# A minibinder against a cation:proton antiporter regulatory subunit

The target is a regulatory subunit of a cation:proton antiporter from Bacillota, or possibly one domain of it.

Target sequence: MQVNITDLPGVGKKISFVNANNKKMVLIIHHTGKRELYFFEDDDDDAIFCFELTSEETKLLASQLLGATFEPLETEKLERVNMARNQYLVEWIDVAKHSRLAGMKVSDFRKRIPEGVTLIGIFRHDDLMVHPEPDAILETTDTIMVVGKRESMQNFVGQCKGKGKVN

The starting design is an 88-residue minibinder: DDVERRRLSFFIELPVRRRRGGGVRRVTLLAAVEAEYTRDKKTGKERNRLELNFLDDDDDDDDIDFTDEALDIIAKVLPASPRLLRAQ

The predicted pose of the binder on its target:
């Protein structure tokens, strides 16, 4: 099998395949996540067919092509992987009405984030603000998204949710 | 069953920084993503769970720094709220 990879500026990546039967296929991977499969008959420069895939459809097709059962990871299997590997958790932390987080600057919140935890962004009004400005103020009804190692996250999330019970 | 449950499992590539004694390297790592949405049918309480597992990393003590690009990817492939995950 022969494989050639070419960058397409402004579009994505082009990957040309020639299989064992000397048949050509071209895969275009767009920056948007869309994939296009072009099929050729003989050495013709024009494709006879194009098949489009979303990113999610691509994942399903790829799992079948590998011949392995890429079932959704079983909870048990994922737990074993988590115990033995570099695992990271993503957590959603609500800013409650009487939370210590309400009214806090993002810059001040970042100072409270322990090593091993990273702020992804702030979810507000159905939008995720990735890379929030340091002067932004956490508001009630915000949801903070963070990612970090299990050990760091368990303590941090507990600290953020505690002490809201003075109400 | 009293719980509505949806699961999504897939792989993503994340551009990250990896720290080693004398320097920091930018690398692209393959991560297995496990996302789970549940809703208790009796109370309506929703929960999102998301885990990232880096698969092809055989270095022993690797703290990974997420680049801005990696955070953008995570934000695009994962719902920011239970409603977004539920809608998938």
């Amino acid at each position: 099998m022969q494989v050639n990879i070419t960058d397409l500026p402004g579009v994505g990546k082009k990957i040309s395949f020639v299989n064992a039967n000397n048949k050509k296929m071209v895969l275009i991977i767009h920056h948007t996540g869309k994939r296009e499969l072009y099929f050729f008959e003989d050495d013709d420069d024009d494709a006879i067919f194009c098949f489009e895939l979303t990113s999610e459809e691509t994942k399903l097709l790829a799992s079948q092509l590998l011949g392995a059962t890429f079932e959704p990871l079983e909870t048990e299997k994922l737990e074993r992987v988590n115990m033995a590997r570099n695992q990271y958790l993503v957590e959603w932390i609500d800013v409650a009405k009487h939370s210590r987080l309400a009214g806090m600057k993002v810059s001040d919140f970042r100072k409270r984030i322990p090593e091993g935890v990273t702020l992804i962004g702030i979810f507000r009004h159905d939008d995720l603000m990735v890379h929030p400005e340091p002067d932004a103020i956490l508001e009630t009804t915000d949801t903070i998204m963070v990612v970090g190692k299990r050990e760091s996250m368990q303590n941090f999330v507990g600290q953020c949710k505690g002490k809201g019970k003075v109400n | 069953d009293d719980v509505e449950r949806r699961r999504l499992s897939f792989f993503i590539e994340l551009p990250v920084r990896r720290r080693r004694g004398g320097g920091v390297r930018r690398v692209t790592l393959l991560a297995a993503v496990e996302a789970e949405y549940t809703r208790d049918k009796k109370t309506g309480k929703e929960r999102n769970r998301l885990e990232l597992n880096f698969l092809d990393d055989d270095d022993d003590d690797d703290d990974i720094d997420f680049t801005d690009e990696a955070l953008d990817i995570i934000a695009k492939v994962l719902p920011a709220s239970p409603r977004l995950l539920r809608a998938q």

The site includes a target strand bearing Tyr88, Leu89, Val90 and Trp92, and a largely nonpolar surface formed by Ile120, Phe123, Leu128 and Val147. The binder's third strand pairs with that strand, while its following loop and helix cover the neighboring surface. All structures and effects on binding here are computed, not measured, and may be mistaken. Each variant is compared with the template, the best design up to that point.

## F66N and A75T

Binder loop residue Phe66 rests on the target's Tyr88 and Val147, while helix residue Ala75 grazes Leu128 and Val130. Together, the substitutions are predicted to weaken binding greatly. No reliable pose emerges, perhaps because a small polar amide cannot replace a ring on a hydrophobic surface.

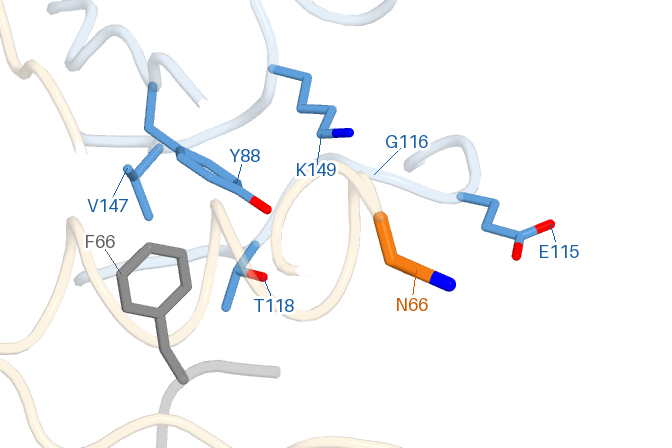
F66N overlaid on the earlier pose near target Tyr88 and Val147, with the old side chain gray, the new one orange and target residues blue. Only one of the repeated predictions is pictured each time, with dashes for its possible hydrogen bonds; the description keeps to bonds found in a majority of the models.

## F10R, F54W, F66L and R83Y

The binder's Phe54 and Phe66 both touch target Tyr88. Its Phe10 has no steady partner, and Arg83 only brushes target Asp126. This variant is predicted to impair binding severely. Trp54 still reaches Tyr88, but Leu66 keeps only Val147, and binder Ile64 also leaves Tyr88. Poorer packing around that tyrosine is a plausible cause.

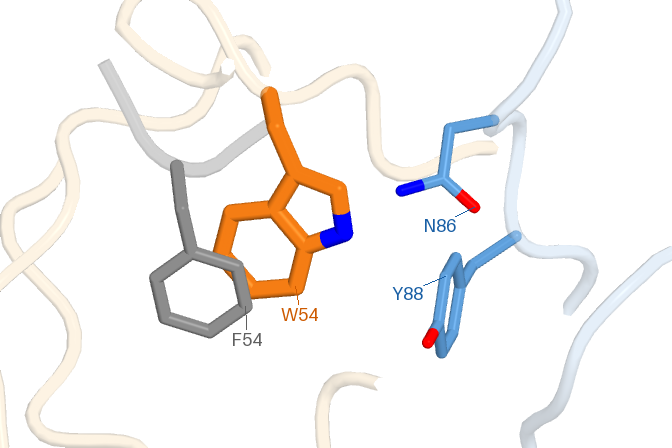
F54W beside target Asn86 and Tyr88.

## N48W, N53Q and A80G

Binder Asn48 touches target Trp92, and Asn53 touches Val81. Binder Ala80 hydrogen-bonds to Trp92 through its backbone and lies against Phe123 and Leu128. Binding is predicted to weaken. Gln53 keeps Val81, but Trp48 finds no partner and Gly80 only skims the surface, suggesting a looser hold around Trp92.

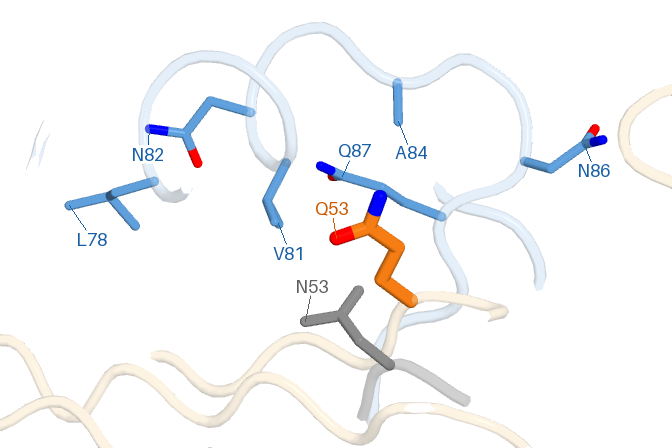
N53Q near target Val81, Asn82 and Gln87.

## L50E, R83K and L84Y

Binder Leu50 pairs backbone to backbone with target Val90, and its side chain meets Val90 and Trp92. Binder Arg83 grazes target Asp126, and Leu84 is free. Predicted binding hardly changes. Glu50 preserves the pairing and hydrogen-bonds to Trp92, which may offset the lost nonpolar contact.

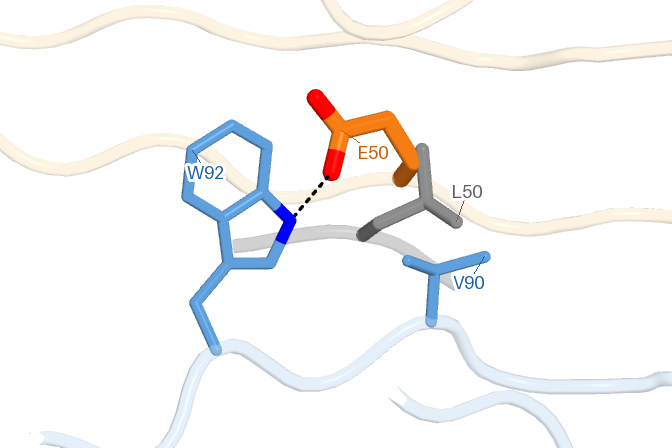
L50E with target Val90 and Trp92.

## E51R, A75Q and L84F

In the binder, Glu51 leans on target Leu89, Ala75 lightly meets Leu128 and Val130, and Leu84 has no partner. The combination is predicted to weaken binding sharply. Arg51 retains Leu89 and Gln75 touches Val130, so these contacts do not explain the loss.

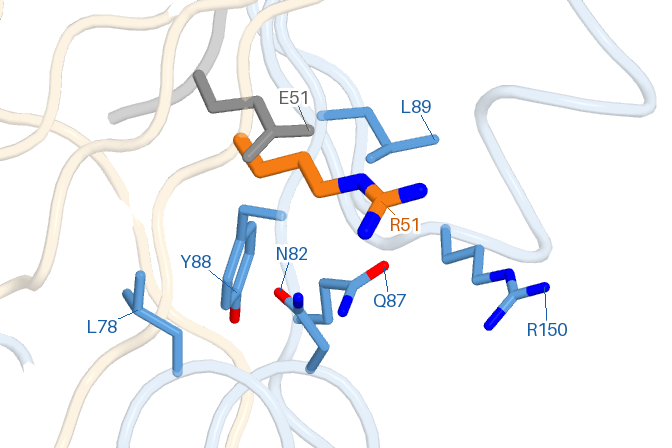
E51R near target Gln87, Leu89 and Arg150.

## I64L, F66R, D72Q and S81L

Binder Ile64 and Phe66 both contact target Tyr88, the former also through a backbone hydrogen bond. Binder Asp72 hydrogen-bonds to target His131, and Ser81 touches Phe123. These substitutions are predicted to impair binding greatly. Arg66 reaches Tyr88 but not Val147, Leu64 is barely engaged, and Gln72 and Leu81 lose their partners. Loop and helix probably both lose grip.

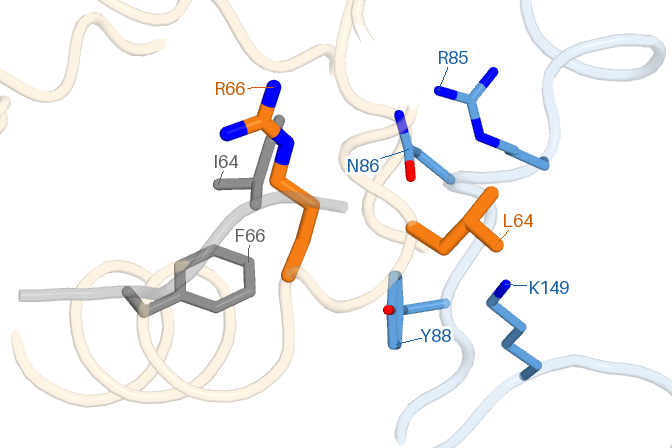
F66R and I64L near target Asn86, Tyr88 and Lys149, with the old binder superposed on the new pose.

## F54N, D57Q and D72F

Binder Phe54 covers target Tyr88, while Asp57 and Asp72 hydrogen-bond to target Asn86 and His131, respectively. The variant is predicted to weaken binding substantially. Asn54 merely brushes Asn86, and both hydrogen bonds disappear. Losing the ring or either carboxylate could be responsible.

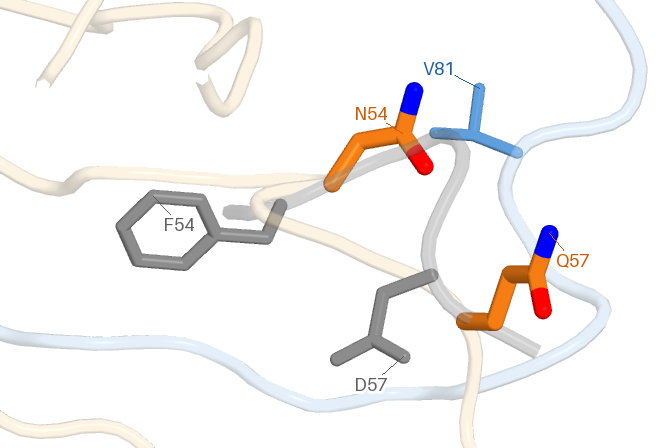
F54N and D57Q with target Val81, the old binder superposed on the new pose.

## S9L, E51T and D60P

Binder Ser9 touches target Pro72 and hydrogen-bonds to the Leu73 backbone. Binder Glu51 contacts target Leu89, and Asp60 is unengaged. This set is predicted to strengthen binding and becomes the template. Leu9 makes little contact, Thr51 meets Gln87, and Pro60 settles against Arg85 and Asn86 with a backbone hydrogen bond to Lys149. Threonine suits strands and proline stiffens loops, so either may help.

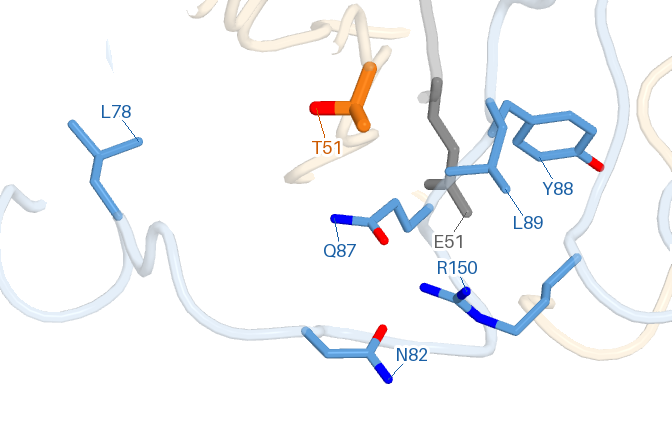
E51T near target Gln87, Leu89 and Arg150.

## L52K, F54Y and V77W

Binder Leu52 pairs with the backbone of target Tyr88, while Phe54 pairs with Asn86 and lies on the Tyr88 side chain. Binder Val77 has no lasting contact. The substitutions are predicted to impair binding drastically, so the template stands. Without a dependable pose the cause is uncertain, though lysine may sit poorly in this nonpolar stretch.

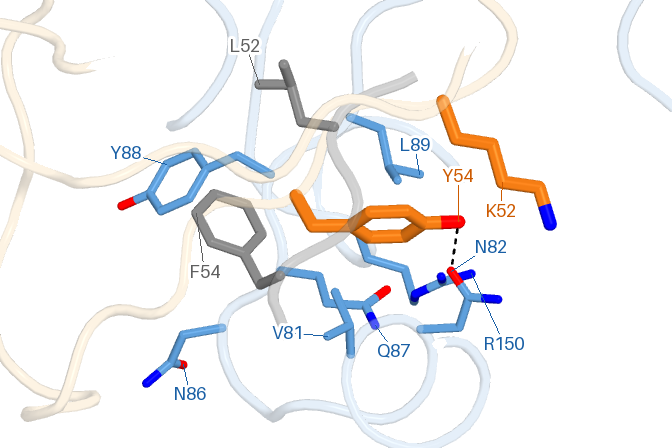
F54Y and L52K near target Asn86, Gln87 and Tyr88.

## D40N, T51E, P60D and L78Y

Binder Thr51 touches target Gln87, Pro60 meets Arg85, Asn86 and Lys149, and Leu78 rests on Met145. Binder Asp40 is free. Binding is predicted to weaken markedly. Tyr78 adds a hydrogen bond to Trp92 and Glu51 returns to Leu89, but Asp60 lacks the bond to Lys149 and binder Ile64 loses its bond to Tyr88. The loop may be less securely seated.

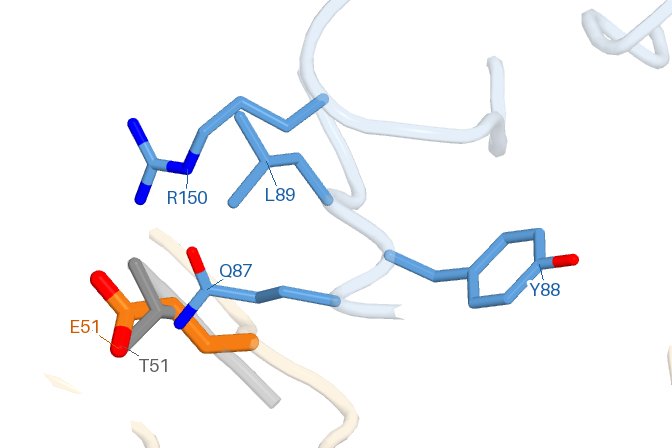
T51E with target Gln87, Leu89 and Arg150.

## L30M, T51E, I73E and P82F

Binder Thr51 contacts target Gln87 and Pro82 grazes Trp92, whereas Leu30 and Ile73 have no steady partners. This variant is predicted to impair binding. Phe82 gains target Phe123, but Glu51 is unengaged, and binder Leu52 replaces Leu50 as the backbone partner of Val90. That slip in strand register may account for the decline.

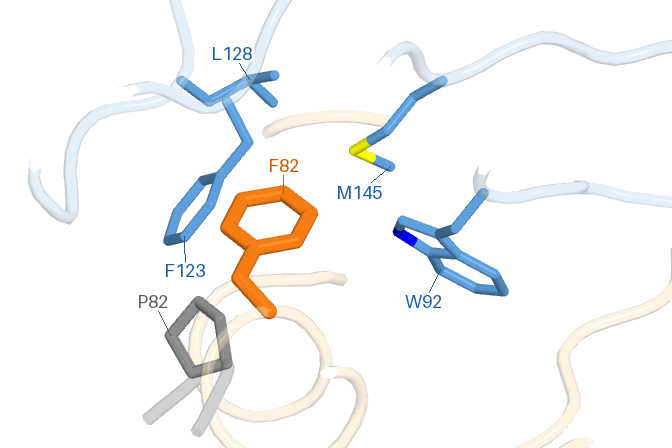
P82F near target Trp92, Phe123 and Leu128, with the old binder superposed on the new pose.

## L30K and R86M

Neither Leu30 nor Arg86 of the binder holds a steady target contact. Replacing them is predicted to leave binding about the same. Lys30 forms a salt bridge with target Glu71, but a peripheral ion pair competes with water and may add little.

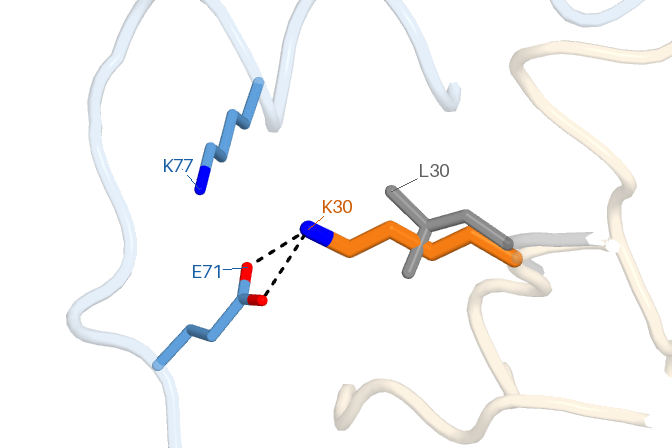
L30K with target Glu71 and Lys77, the old binder superposed on the new pose.

## L78S and P79L

In the binder's helix, Leu78 touches target Met145 and Pro79 has no partner. The pair is predicted to improve binding and is carried forward. Ser78 keeps Met145, while Leu79 nestles among Trp92, Phe123 and Leu128. Leucine probably helps by covering this hydrophobic patch, and removing proline may regularize the helix, although neither substitution is tested alone.

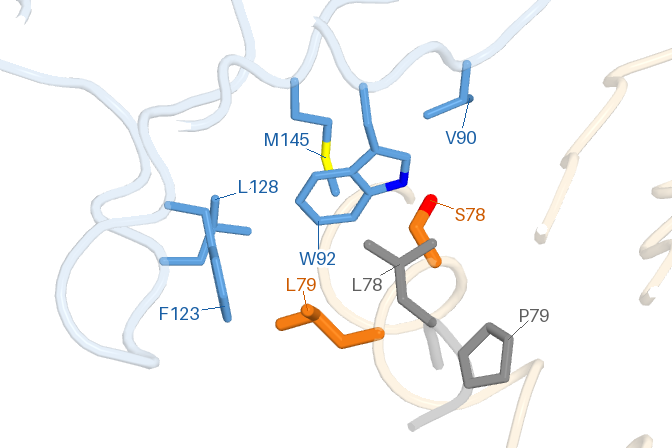
L78S and P79L near target Trp92, Phe123, Leu128 and Met145.

## T51E, N53F, P60D and S78H

Binder Thr51 now touches target Gln87 and Leu89, and Asn53 hydrogen-bonds to Gln87. Binder Pro60 engages target Asn86 and Lys149, and Ser78 meets Met145. Together the changes are predicted to weaken binding greatly. Glu51 and Asp60 form salt bridges with Arg150 and Arg85, and both new rings find contacts. However, hydrogen bonds to Gln87, Lys149 and, from binder Asp57, Asn86 vanish, which may outweigh those gains.

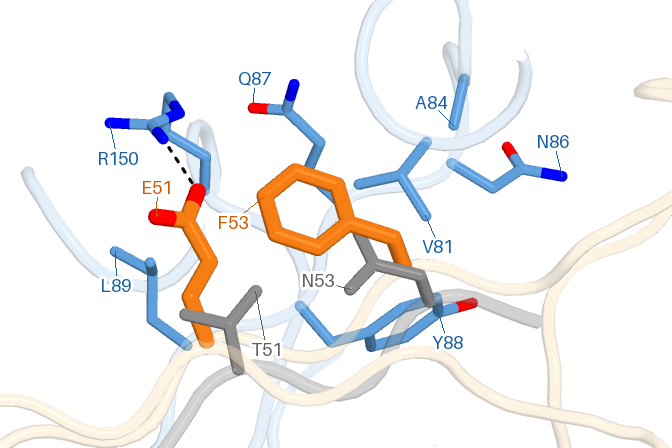
T51E and N53F near target Val81, Gln87, Leu89 and Arg150.

## E34D and A80E

Binder Glu34 brushes target Gln87, and Ala80 now sits against target Leu66. Predicted binding is essentially unaffected, and the template is kept. Neither new side chain holds a contact, suggesting that the old ones contribute little.

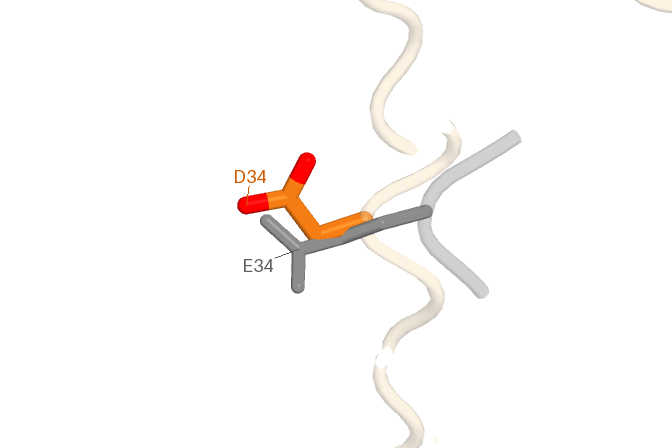
E34D with the old binder superposed on the new pose and no target residue close enough to draw.

## I73M and L84I

Binder Ile73 and Leu84 both graze target Leu66, and Leu84 also skims Ala62. These conservative substitutions are predicted to make little difference to binding. Both new side chains lack steady partners, as seems reasonable at the margin of the interface.

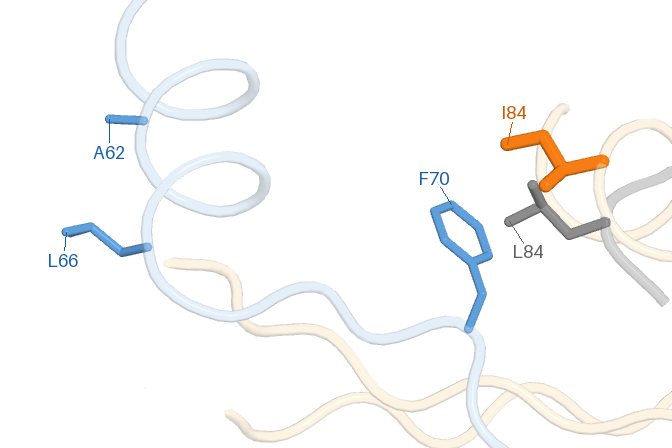
L84I near target Ala62, Leu66 and Phe70.

## E13L, A80E, P82L and L84I

Binder Glu13 and Pro82 are unengaged, Ala80 touches target Leu66, and Leu84 lightly meets Ala62 and Leu66. The variant is predicted to strengthen binding and takes over as template. Leu82 lands on target Trp92 and Ile84 on Phe70, and in the shifted pose binder Lys45 and Arg47 form salt bridges with target Asp94. A80E and L84I each appeared in a neutral variant, which points tentatively to P82L or E13L, although Leu13 has no steady target contact.

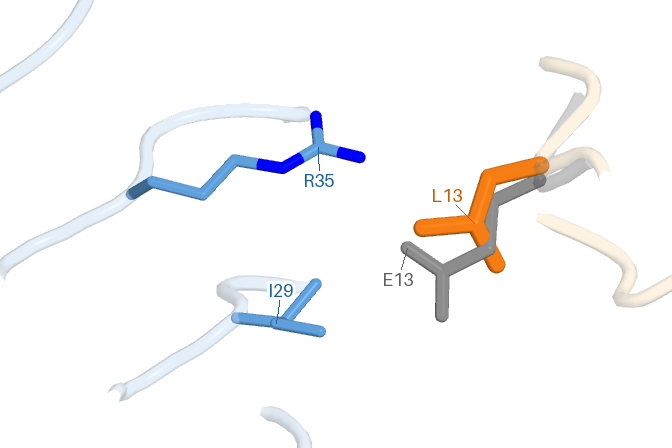
E13L near target Ile29 and Arg35, with the old binder superposed on the new pose.

## L50R, F54T, I64V and L79F

Binder Leu50 pairs with target Val90, Phe54 and Ile64 flank Tyr88, and Leu79 touches Leu128. This set is predicted to impair binding heavily. Arg50 preserves the pairing, Thr54 still meets Tyr88, and Phe79 adds Phe123. Yet Val64 only skims Tyr88, and binder Arg47 loses its salt bridge to Asp94. Smaller side chains around the tyrosine are a likely contributor.

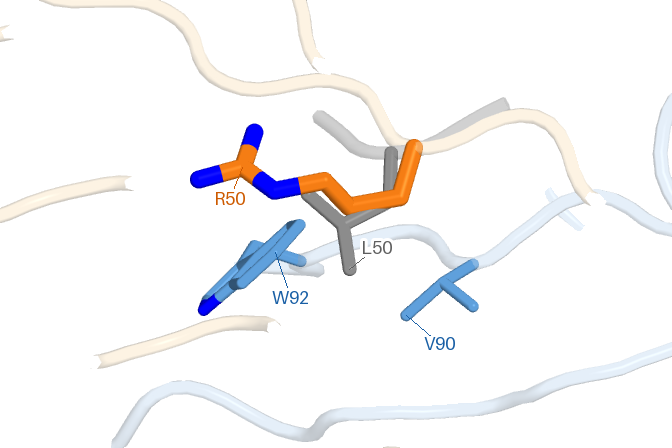
L50R with target Val90 and Trp92.

## The final design

The best design carries S9L, E13L, E51T, D60P, L78S, P79L, A80E, P82L and L84I. It is predicted to bind far more strongly than the starting design, with a confidently modelled interface.

Final sequence: DDVERRRLLFFILLPVRRRRGGGVRRVTLLAAVEAEYTRDKKTGKERNRLTLNFLDDDDPDDDIDFTDEALDIIAKVSLESLRILRAQ

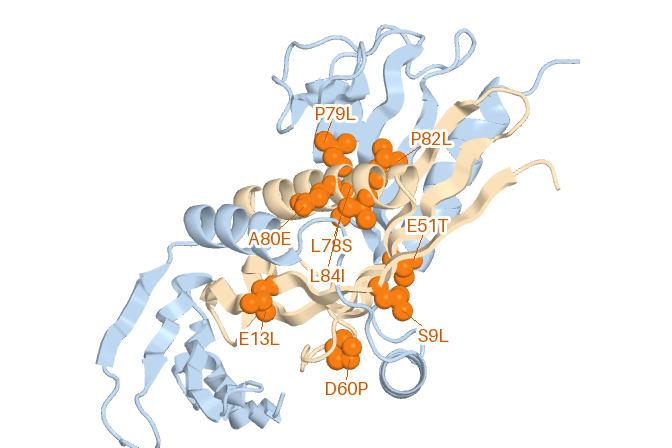
The final complex, with the target pale blue, the binder pale orange and side chains that differ from the start as orange spheres.

## What this target wants from a binder

The predictions favor a strand paired in register with target Val90 and Tyr88, here through binder positions 50 and 52. They also favor substantial hydrophobic side chains around Tyr88, supplied by binder Phe54, Ile64 and Phe66. Every variant altering one of these three is predicted to bind far more weakly, though always alongside other substitutions.

In the binder, Thr51 and Pro60 accompany better predictions, with Asn53 and Asp57 supplying hydrogen bonds to target Gln87 and Asn86, and Asp72 one to His131. Leucines in place of the helix prolines at binder positions 79 and 82 cover target Leu128 and Trp92, and basic residues at 45 and 47 complement target Asp94.

The predictions argue against thinning the packing around Tyr88, restoring glutamate at binder position 51, or trading established hydrogen bonds for salt bridges that may add little.